# Side-chain swaps in a minibinder against a bacterial cytidylyltransferase

The starting design is a 63-residue minibinder that lays a strand and a helix against 2-C-methyl-D-erythritol 4-phosphate cytidylyltransferase from a Xanthomonadales bacterium. All structures and outcomes here are computed predictions, with nothing measured at the bench.

Target: MYAIIVAAGKGQRFASDTPKQFLEIAGKMVVQHSIDAFDKIDEIEGIVVVMPKQQALWKNIELTASKPLMYATGGSSRLSSVLHGLQILEPLVTDNSWILVHDAARVCVKKSDIKKLIQSCKQQNQGGLLVKPITDTIKFSKDGKNADKTINRDNLYSALTPQMFPYGQLVDVLKKADIELTTDEASAFEQAGIRPLLVKGRSDNFKITYADDLLLASFILRKGQ

Starting binder: MDYFPKNGKAVAHFFVDFDNKELTLVYGPSHSDKKLFEKYFKKLKEYFLSKGWKLLKDFEEEE

Folding the sequences together gives this model.
């Protein structure tokens, strides 16, 4: 099976010209940590990294793996970026081949969670994603300044990555998906009337979004040695 | 400019530029790693060339 690591974003939330996936934490770039997390998984045969469209952002970057590394330029959206990664895999896979899609900014993902996802999806013969329950009170706001109401958090989950789907279905649902409604690969399946499997993962599998997240990720990565 | 440095451990790269429909191949310094990945990159190269894409750089040894 193959992994696609989505590293096509510009890192807009850091107010920095250097994309967050190319910043260094705990001695390696963010994207290199995510590559290493999948490179150690025996079931993974190769890794596709989807890079930012602007090649100047990464032309001097050195990445390594023991498995084949393949690179694709990103598109104008996450959806098109993942489709670019899937097209690289077309001559290497069949429609029944399993594909994992992972955010490069989720550097703390554990081998145990990746293996749990693989095992659960294969046992059910069903695509799925890592999730975690919502534990904080959730507020809705019309204006982003005032709370209008508290949302009932029962049966609500945060979507994590990796997400795991059969190649043929993943290509089909992404090609048919409404780009405005598609925030992850699982949402494209939902639009097609397909219900992805929810696999509970660890709460420390967060996406690096803010500058303070780099410090937390660094601590987790060093402690996990 | 090279997209990937030639320095590195077990580095075998296949780069695909979807905007320009262009390919670049880079092998790492290890002969065993090169042979291990050659099968994959040959398939990928043949696939994209059959669709009319251009090969900018082939890191197979020059003859």
């Amino acid at each position: 099976m193959y992994a696609i690591i989505v590293a096509a974003g510009k890192g807009q939330r850091f107010a920095s010209d250097t994309p967050k996936q190319f910043l260094e934490i705990a001695g390696k770039m963010v994207v290199q940590h995510s590559i290493d997390a999948f490179d150690k998984i025996d079931e993974i045969e190769g890794i596709v990294v989807v890079m930012p469209k602007q090649q100047a952002l990464w032309k001097n970057i050195e990445l390594t793996a023991s498995k084949p590394l393949m690179y694709a330029t990103g598109g104008s959206s996450r959806l098109s970026s993942v489709l670019h990664g899937l097209q690289i895999l077309e001559p290497l896979v069949t429609d029944n081949s399993w594909i994992l899609v992972h955010d490069a900014a989720r550097v703390c993902v554990k081998k145990s969670d990746i293996k749990k996802l693989i095992q659960s999806c294969k046992q059910q013969n069903q695509g799925g994603l890592l999730v975690k329950p919502i534990t904080d009170t959730i507020k809705f706001s019309k204006d982003g300044k005032n709370a209008d109401k508290t949302i009932n958090r029962d049966n609500l989950y945060s979507a994590l990555t990796p997400q795991m789907f059969p190649y043929g279905q993943l290509v089909d649902v992404l090609k048919k998906a409404d780009i405005e409604l598609t925030t992850d690969e699982a949402s494209a399946f939902e639009q097609a009337g397909i219900r992805p499997l929810l696999v509970k993962g660890r709460s420390d599998n967060f996406k690096i979004t803010y500058a303070d997240d780099l410090l937390l990720a660094s601590f987790i990565l060093r402690k996990g040695q | 400019m090279d997209y990937f440095p030639k320095n590195g451990k077990a580095v075998a790269h296949f780069f695909v530029d979807f905007d320009n429909k262009e390919l670049t191949l880079v092998y790492g310094p290890s002969h065993s790693d090169k042979k291990l990945f050659e099968k994959y990159f040959k398939k990928l190269k043949e696939y994209f060339l059959s669709k009319g894409w251009k090969l900018l750089k082939d890191f197979e040894e020059e003859e």

The binder's first strand pairs with the target strand running from Leu69 to Thr73. In the following loop, binder Phe18 sits against target His84, Gln87 and Ile88, while the binder's first helix covers a largely hydrophobic patch including target Met70, Pro91 and Leu92.

Each step makes swaps in the best binder so far, called the template.

## Step 1: Phe14Trp, Val16Asn, Phe48Val

Binder Phe14 and Val16 pair with the target strand, and Val16 and Phe48 touch target Ile88. The variant's affinity is estimated to be far lower than the template's. No reliable pose emerges, so a polar residue beside Ile88 is only one possible cause.

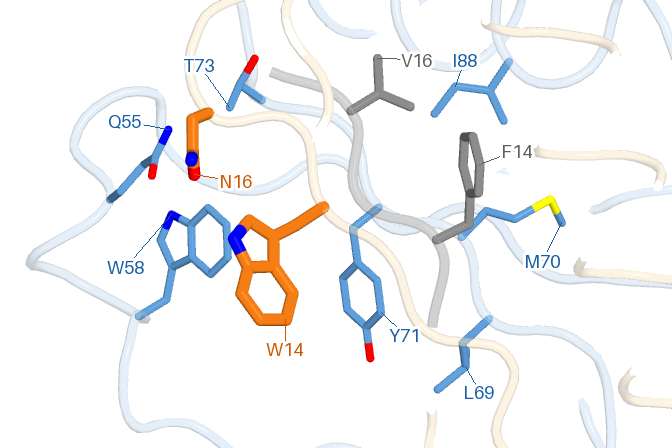
Phe14Trp and Val16Asn overlaid on the earlier pose near target Met70, Tyr71 and Ile88, with old side chains gray, new ones orange and target residues blue. Only one of the repeated predictions is pictured each time, with dashes for its possible hydrogen bonds; a bond that most other predictions lack is treated as absent in the text.

## Step 2: Phe14Val, Phe18Asn, Asp19Gly

Binder Phe14 supplies backbone pairing, Phe18 nestles among target Ala72, His84, Gln87 and Ile88, and Asp19 forms a salt bridge with target Lys53. According to the prediction, these swaps make the binder worse at holding the target. Asn18 hydrogen-bonds to target Thr73 and Gln87, which probably cannot repay the lost aromatic packing and salt bridge.

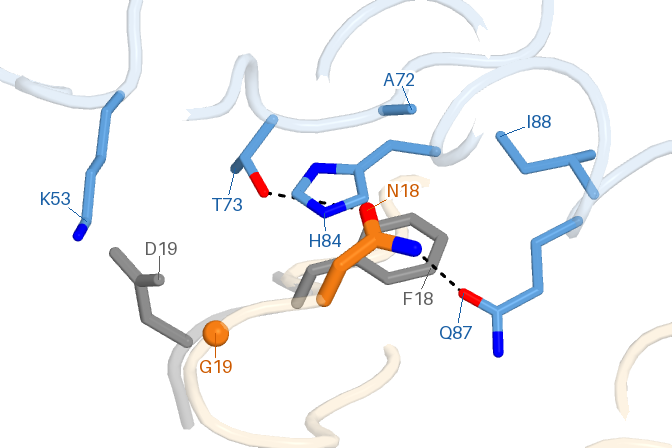
Phe18Asn and Asp19Gly with target Lys53, Thr73, His84 and Gln87.

## Step 3: Val11Thr, Ala12Ser, Asp33Asn

Binder Val11 and Asp33 have no lasting contacts, and Ala12 only grazes target Leu69. Set against the template, this variant is predicted to be a stronger binder, and all three swaps carry forward.

Thr11 pairs with the backbone of target Leu63, touches Thr64 and hydrogen-bonds to the Ala65 backbone. Ser12 and Asn33 hardly reach the target, so anchoring this loop is a plausible explanation, though Thr11 is not tested alone.

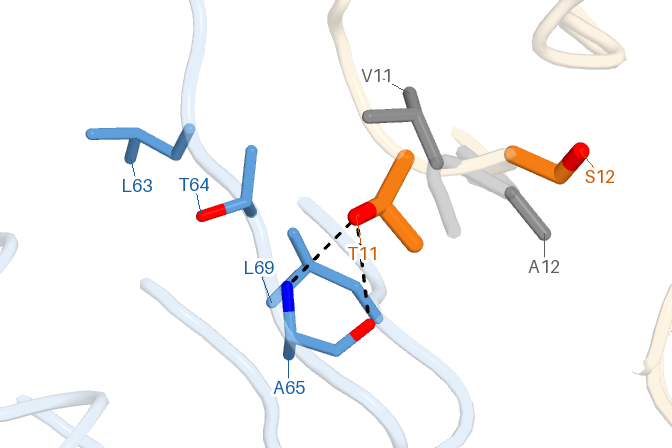
Val11Thr and Ala12Ser with target Leu63, Thr64, Ala65 and Leu69.

## Step 4: Lys6Glu, Phe14Pro, Phe48Tyr

Binder Lys6 skims target Asn60 and Glu62, Phe14 pairs with target Leu69 and Tyr71, and Phe48 rests on target Gln87 and Ile88. Estimated affinity falls far below the template's. The pose shifts, losing the Leu69 pairing and binder Thr11's bond to target Leu63. Proline has no backbone NH to donate, which likely contributes.

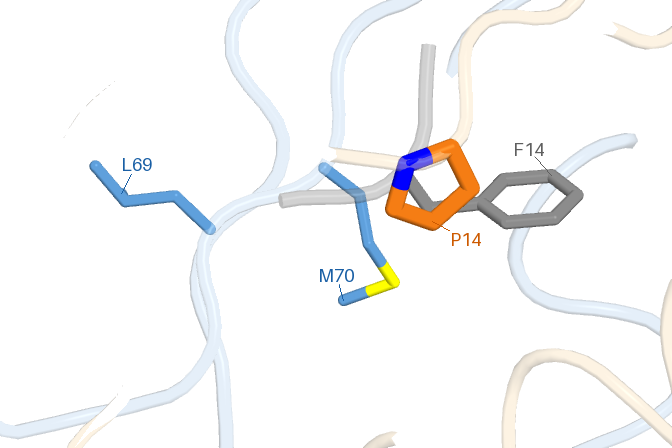
Phe14Pro with target Leu69 and Met70.

## Step 5: Ala10Gly, Thr11Asn, His13Gly

Binder Ala10 touches target Glu62, Thr11 holds the adjoining loop, and His13 lies on target Leu69 and Tyr71. The prediction has the binder holding on about equally well, and the template stays. Asn11 keeps only target Thr64, and both glycines make little contact. The thinner contacts do not explain the tie.

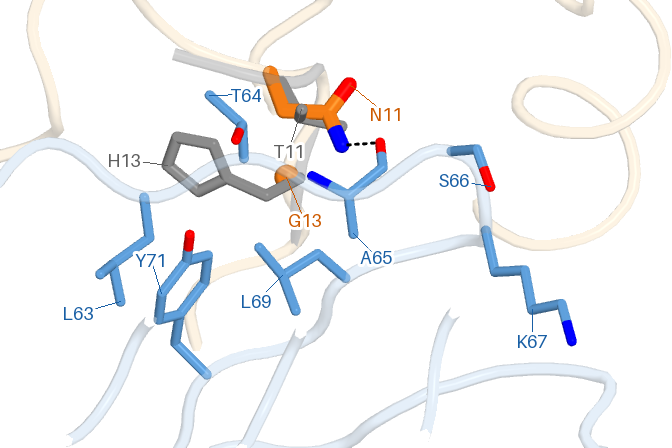
Thr11Asn and His13Gly with target Leu63, Thr64, Leu69 and Tyr71.

## Step 6: Phe14Leu, Phe37Tyr, Phe48Ser

Binder Phe14 pairs with the target strand, Phe37 covers target Ser66 to Pro68, and Phe48 meets target Gln87 and Ile88. Beside the template, the variant is modelled as a much weaker binder. It has no dependable pose to inspect, but trading the Phe48 ring for a small polar group is a reasonable suspect.

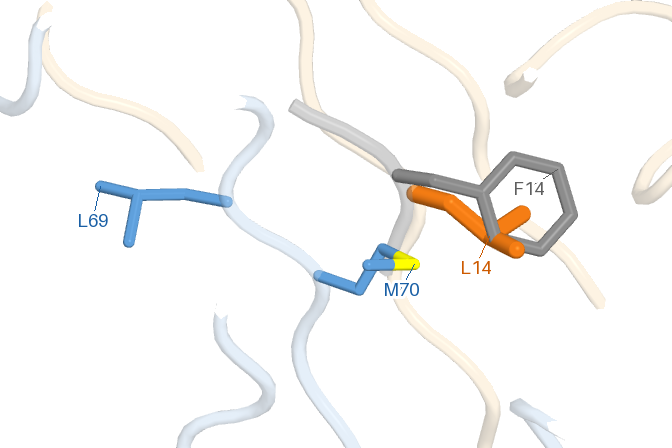
Phe14Leu with target Leu69 and Met70.

## Step 7: Pro5Phe, Val16Ala, Phe18Lys

Binder Pro5 touches target Glu62, while Val16 and Phe18 both engage target Thr73 and Ile88. Computed affinity is far lower than the template's. The binder docks differently, with Phe5 on target Met70 and neither Ala16 nor Lys18 engaged. Removing hydrophobic cover from Ile88 probably undermines the original pose.

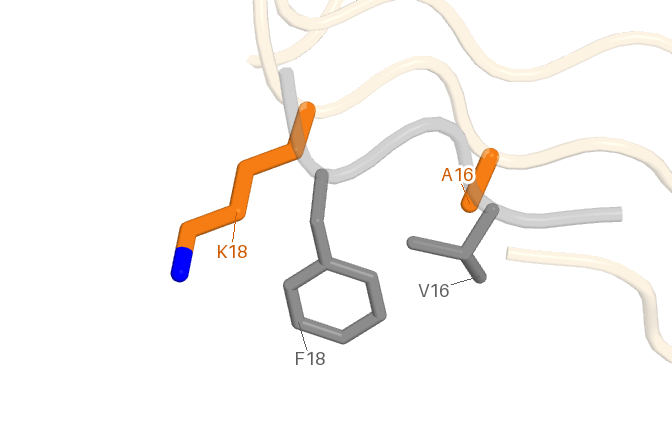
Phe18Lys and Val16Ala, with the old binder overlaid on the new pose and no target residue near enough to draw.

## Step 8: Phe14Leu, Glu38Lys, Lys43Ile

Binder Phe14 contributes backbone bonds, Glu38 has no steady partner, and Lys43 touches target Leu92. According to the prediction, the binder now holds the target better, and this variant becomes the template.

Leu14 and the unchanged binder Phe41 meet target Met70, and Ile43 spans target Pro91 and Leu92. Aliphatic side chains suit these greasy surfaces, which may outweigh the loss of Thr11's hydrogen bonds. The credit belongs to the swaps as a set.

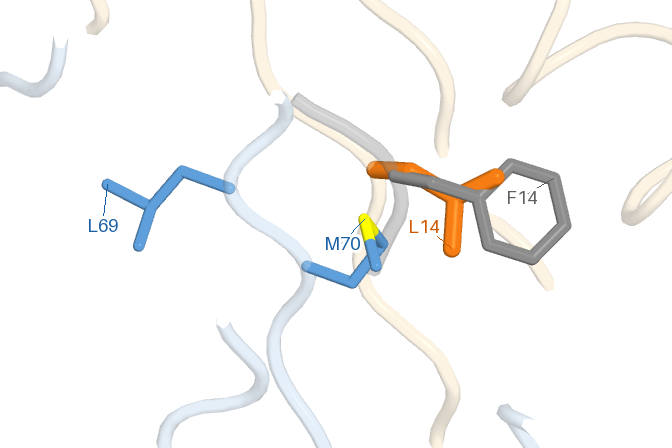
Phe14Leu beside target Leu69 and Met70.

## Step 9: His13Gly, Phe37Glu, Tyr40His

Binder His13 hydrogen-bonds to target Tyr71, Phe37 covers target Ser66 to Pro68, and Tyr40 contacts target Tyr2, Pro68 and Leu92. Against the template, the variant is a weaker binder in the prediction. His40 keeps the same partners, but Gly13 and Glu37 make only glancing contact, and packing on target Met70 disappears. Since step 5 tolerates His13Gly, losing the Phe37 ring seems the likelier cause.

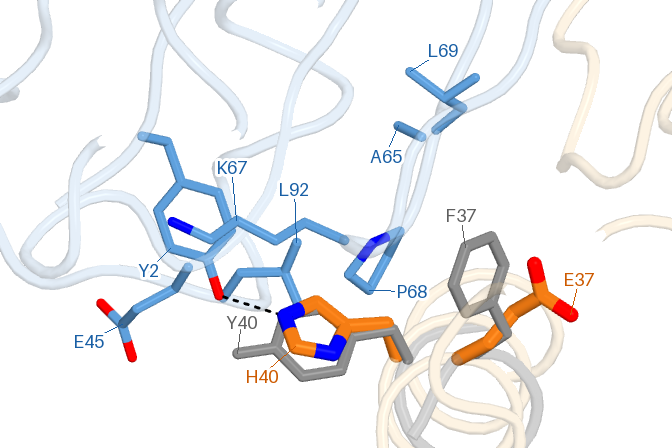
Tyr40His and Phe37Glu with target Tyr2, Lys67, Pro68 and Leu92.

## Step 10: Leu14Met, Tyr40His, Phe48Gly

Binder Leu14 sits on target Met70, Tyr40 hydrogen-bonds to target Tyr2, and Phe48 covers target Gln87 and Ile88. Affinity is estimated to be lower than the template's. Met14 pairs with the target strand but leaves Met70, as does binder Phe41, and Gly48 has no lasting contact. Reduced hydrophobic burial is the likely cost.

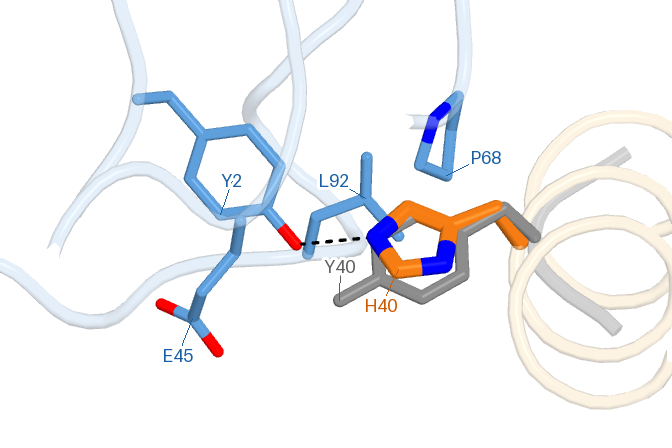
Tyr40His with target Tyr2, Glu45, Pro68 and Leu92.

## Step 11: Pro5Asn, Phe15Trp, Leu36Met

Binder Pro5 brushes target Glu62, Phe15 fits among target Gln55, Trp58, Tyr71 and Thr73, and Leu36 touches target Pro68. The swaps are predicted to loosen the binder's hold. Asn5 and Met36 behave like their predecessors, but Trp15 keeps only Trp58 and Tyr71, suggesting the larger ring fits less well.

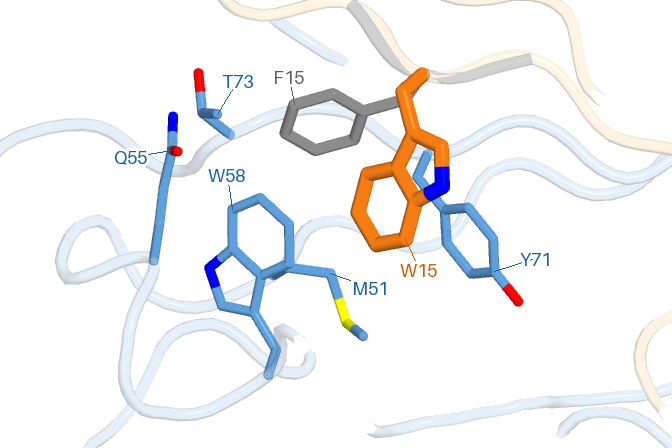
Phe15Trp with target Gln55, Trp58, Tyr71 and Thr73.

## Step 12: Pro5Gly, Phe18Tyr, Phe48Trp

Binder Pro5 grazes target Glu62, while Phe18 and Phe48 share target Gln87 and Ile88. Compared with the template, this is expected to be a much weaker binder. Tyr18 gains a hydrogen bond to the target His84 backbone, but neither new ring packs against Ile88. The site may have little room for larger, more polar aromatics.

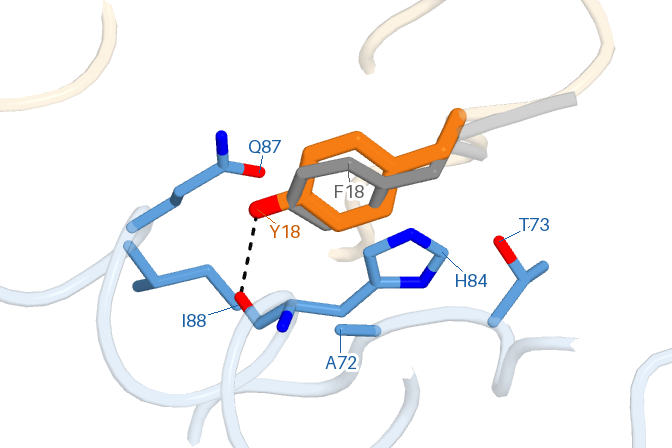
Phe18Tyr with target Ala72, His84, Gln87 and Ile88.

## Step 13: Lys6Gln, Val16Ile, Phe41Thr

Binder Lys6 has no regular partner, Val16 pairs with the target strand and touches Ile88, and Phe41 rests on target Met70. Estimated affinity comes out below the template's. Ile16 keeps valine's contacts, but neither Thr41 nor binder Leu14 holds Met70. That loss probably outweighs the loop bonds that binder Thr11 regains.

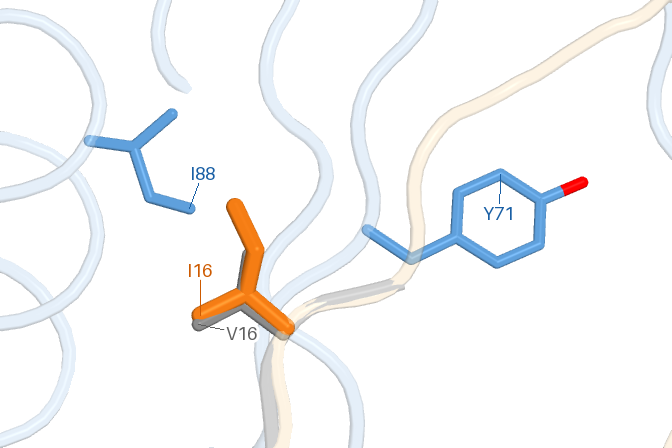
Val16Ile with target Tyr71 and Ile88.

## Step 14: Asp19Gly, Phe37Ile, Phe41Asn

Binder Asp19 pairs its charge with target Lys53, Phe37 lies along target Ser66 to Pro68, and Phe41 meets target Met70. In the prediction, the binder becomes far worse at holding the target. The salt bridge goes, and neither Ile37 nor Asn41 stays in contact. Losses on both the loop and the helix plausibly add up.

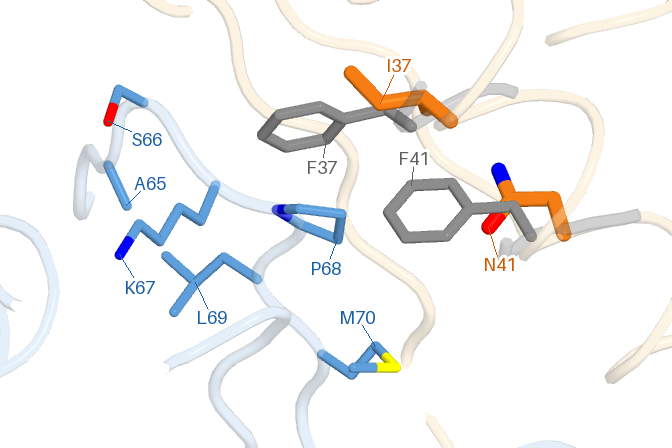
Phe37Ile and Phe41Asn with target Ser66, Lys67, Pro68 and Met70.

## Step 15: Lys6Tyr, Thr11Met, Ile43Trp

Binder Lys6 is unengaged, Thr11 touches target Thr64, and Ile43 covers target Pro91 and Leu92. Next to the template, the variant is modelled as a far weaker binder. Tyr6 reaches target Asn60 and Met11 keeps Thr64, but Trp43 only skims Leu92. Binder Leu36 and Tyr40 also lose packing, so tryptophan may unseat the helix.

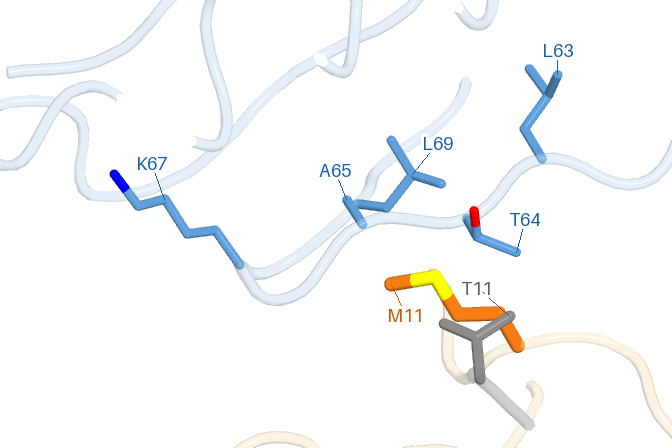
Thr11Met with target Leu63, Thr64 and Ala65.

## Step 16: Val16Tyr, Tyr40Trp, Leu44Lys

Binder Val16 touches target Ile88, Tyr40 meets target Tyr2, Pro68 and Leu92, and Leu44 sits among target Met70, Ile88, Pro91 and Leu92. Affinity is estimated to be far below the template's. No trustworthy pose results. Added bulk and a charge in the hydrophobic centre are both plausible causes.

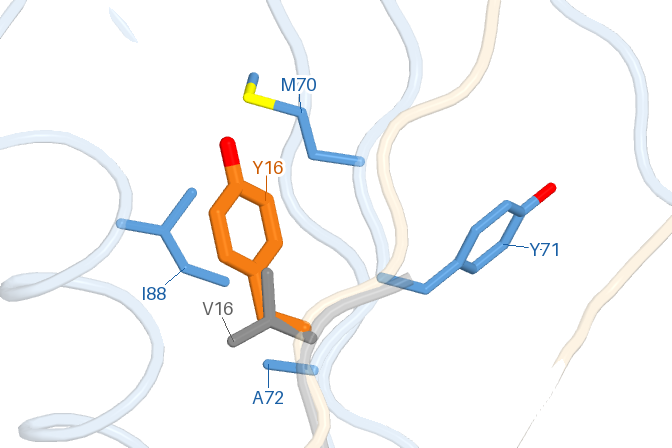
Val16Tyr with target Met70, Tyr71, Ala72 and Ile88.

## What this target wants

The best design is the step 8 template, predicted to bind far better than the start. It carries Val11Thr, Ala12Ser, Phe14Leu, Asp33Asn, Glu38Lys and Lys43Ile.

Final binder: MDYFPKNGKATSHLFVDFDNKELTLVYGPSHSNKKLFKKYFKILKEYFLSKGWKLLKDFEEEE

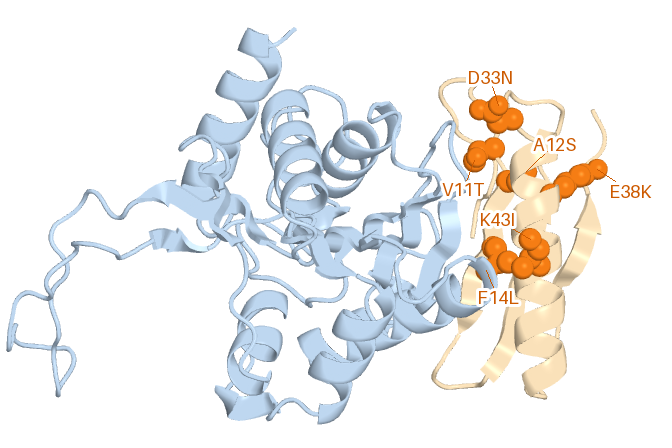
The final complex, with the target pale blue, the binder pale orange and side chains that differ from the start as orange spheres.

The predictions favor a binder strand paired with target Tyr71 and Thr73, surrounded by closely fitting hydrophobic side chains. Because the swaps come in groups, the preferences at single positions are inferences.

On the binder's strand and following loop, the favored set is Leu14 for target Met70, Phe15 for target Trp58 and Tyr71, Val16 and Phe18 for target Ile88, and Asp19 for target Lys53. On its helix, it is Phe37 and Tyr40 around target Pro68, Phe41 on target Met70, aliphatic Ile43 and Leu44 over target Pro91 and Leu92, and Phe48 on target Ile88. Binder positions 10, 11 and 13 appear more forgiving.

The predictions disfavor proline in the paired strand, small or polar replacements at the hydrophobic positions, and larger rings at binder positions 15, 18, 43 and 48. Every variant that replaces Phe48 fares worse, and new hydrogen bonds do not appear to make up for uncovering target Met70 or Ile88.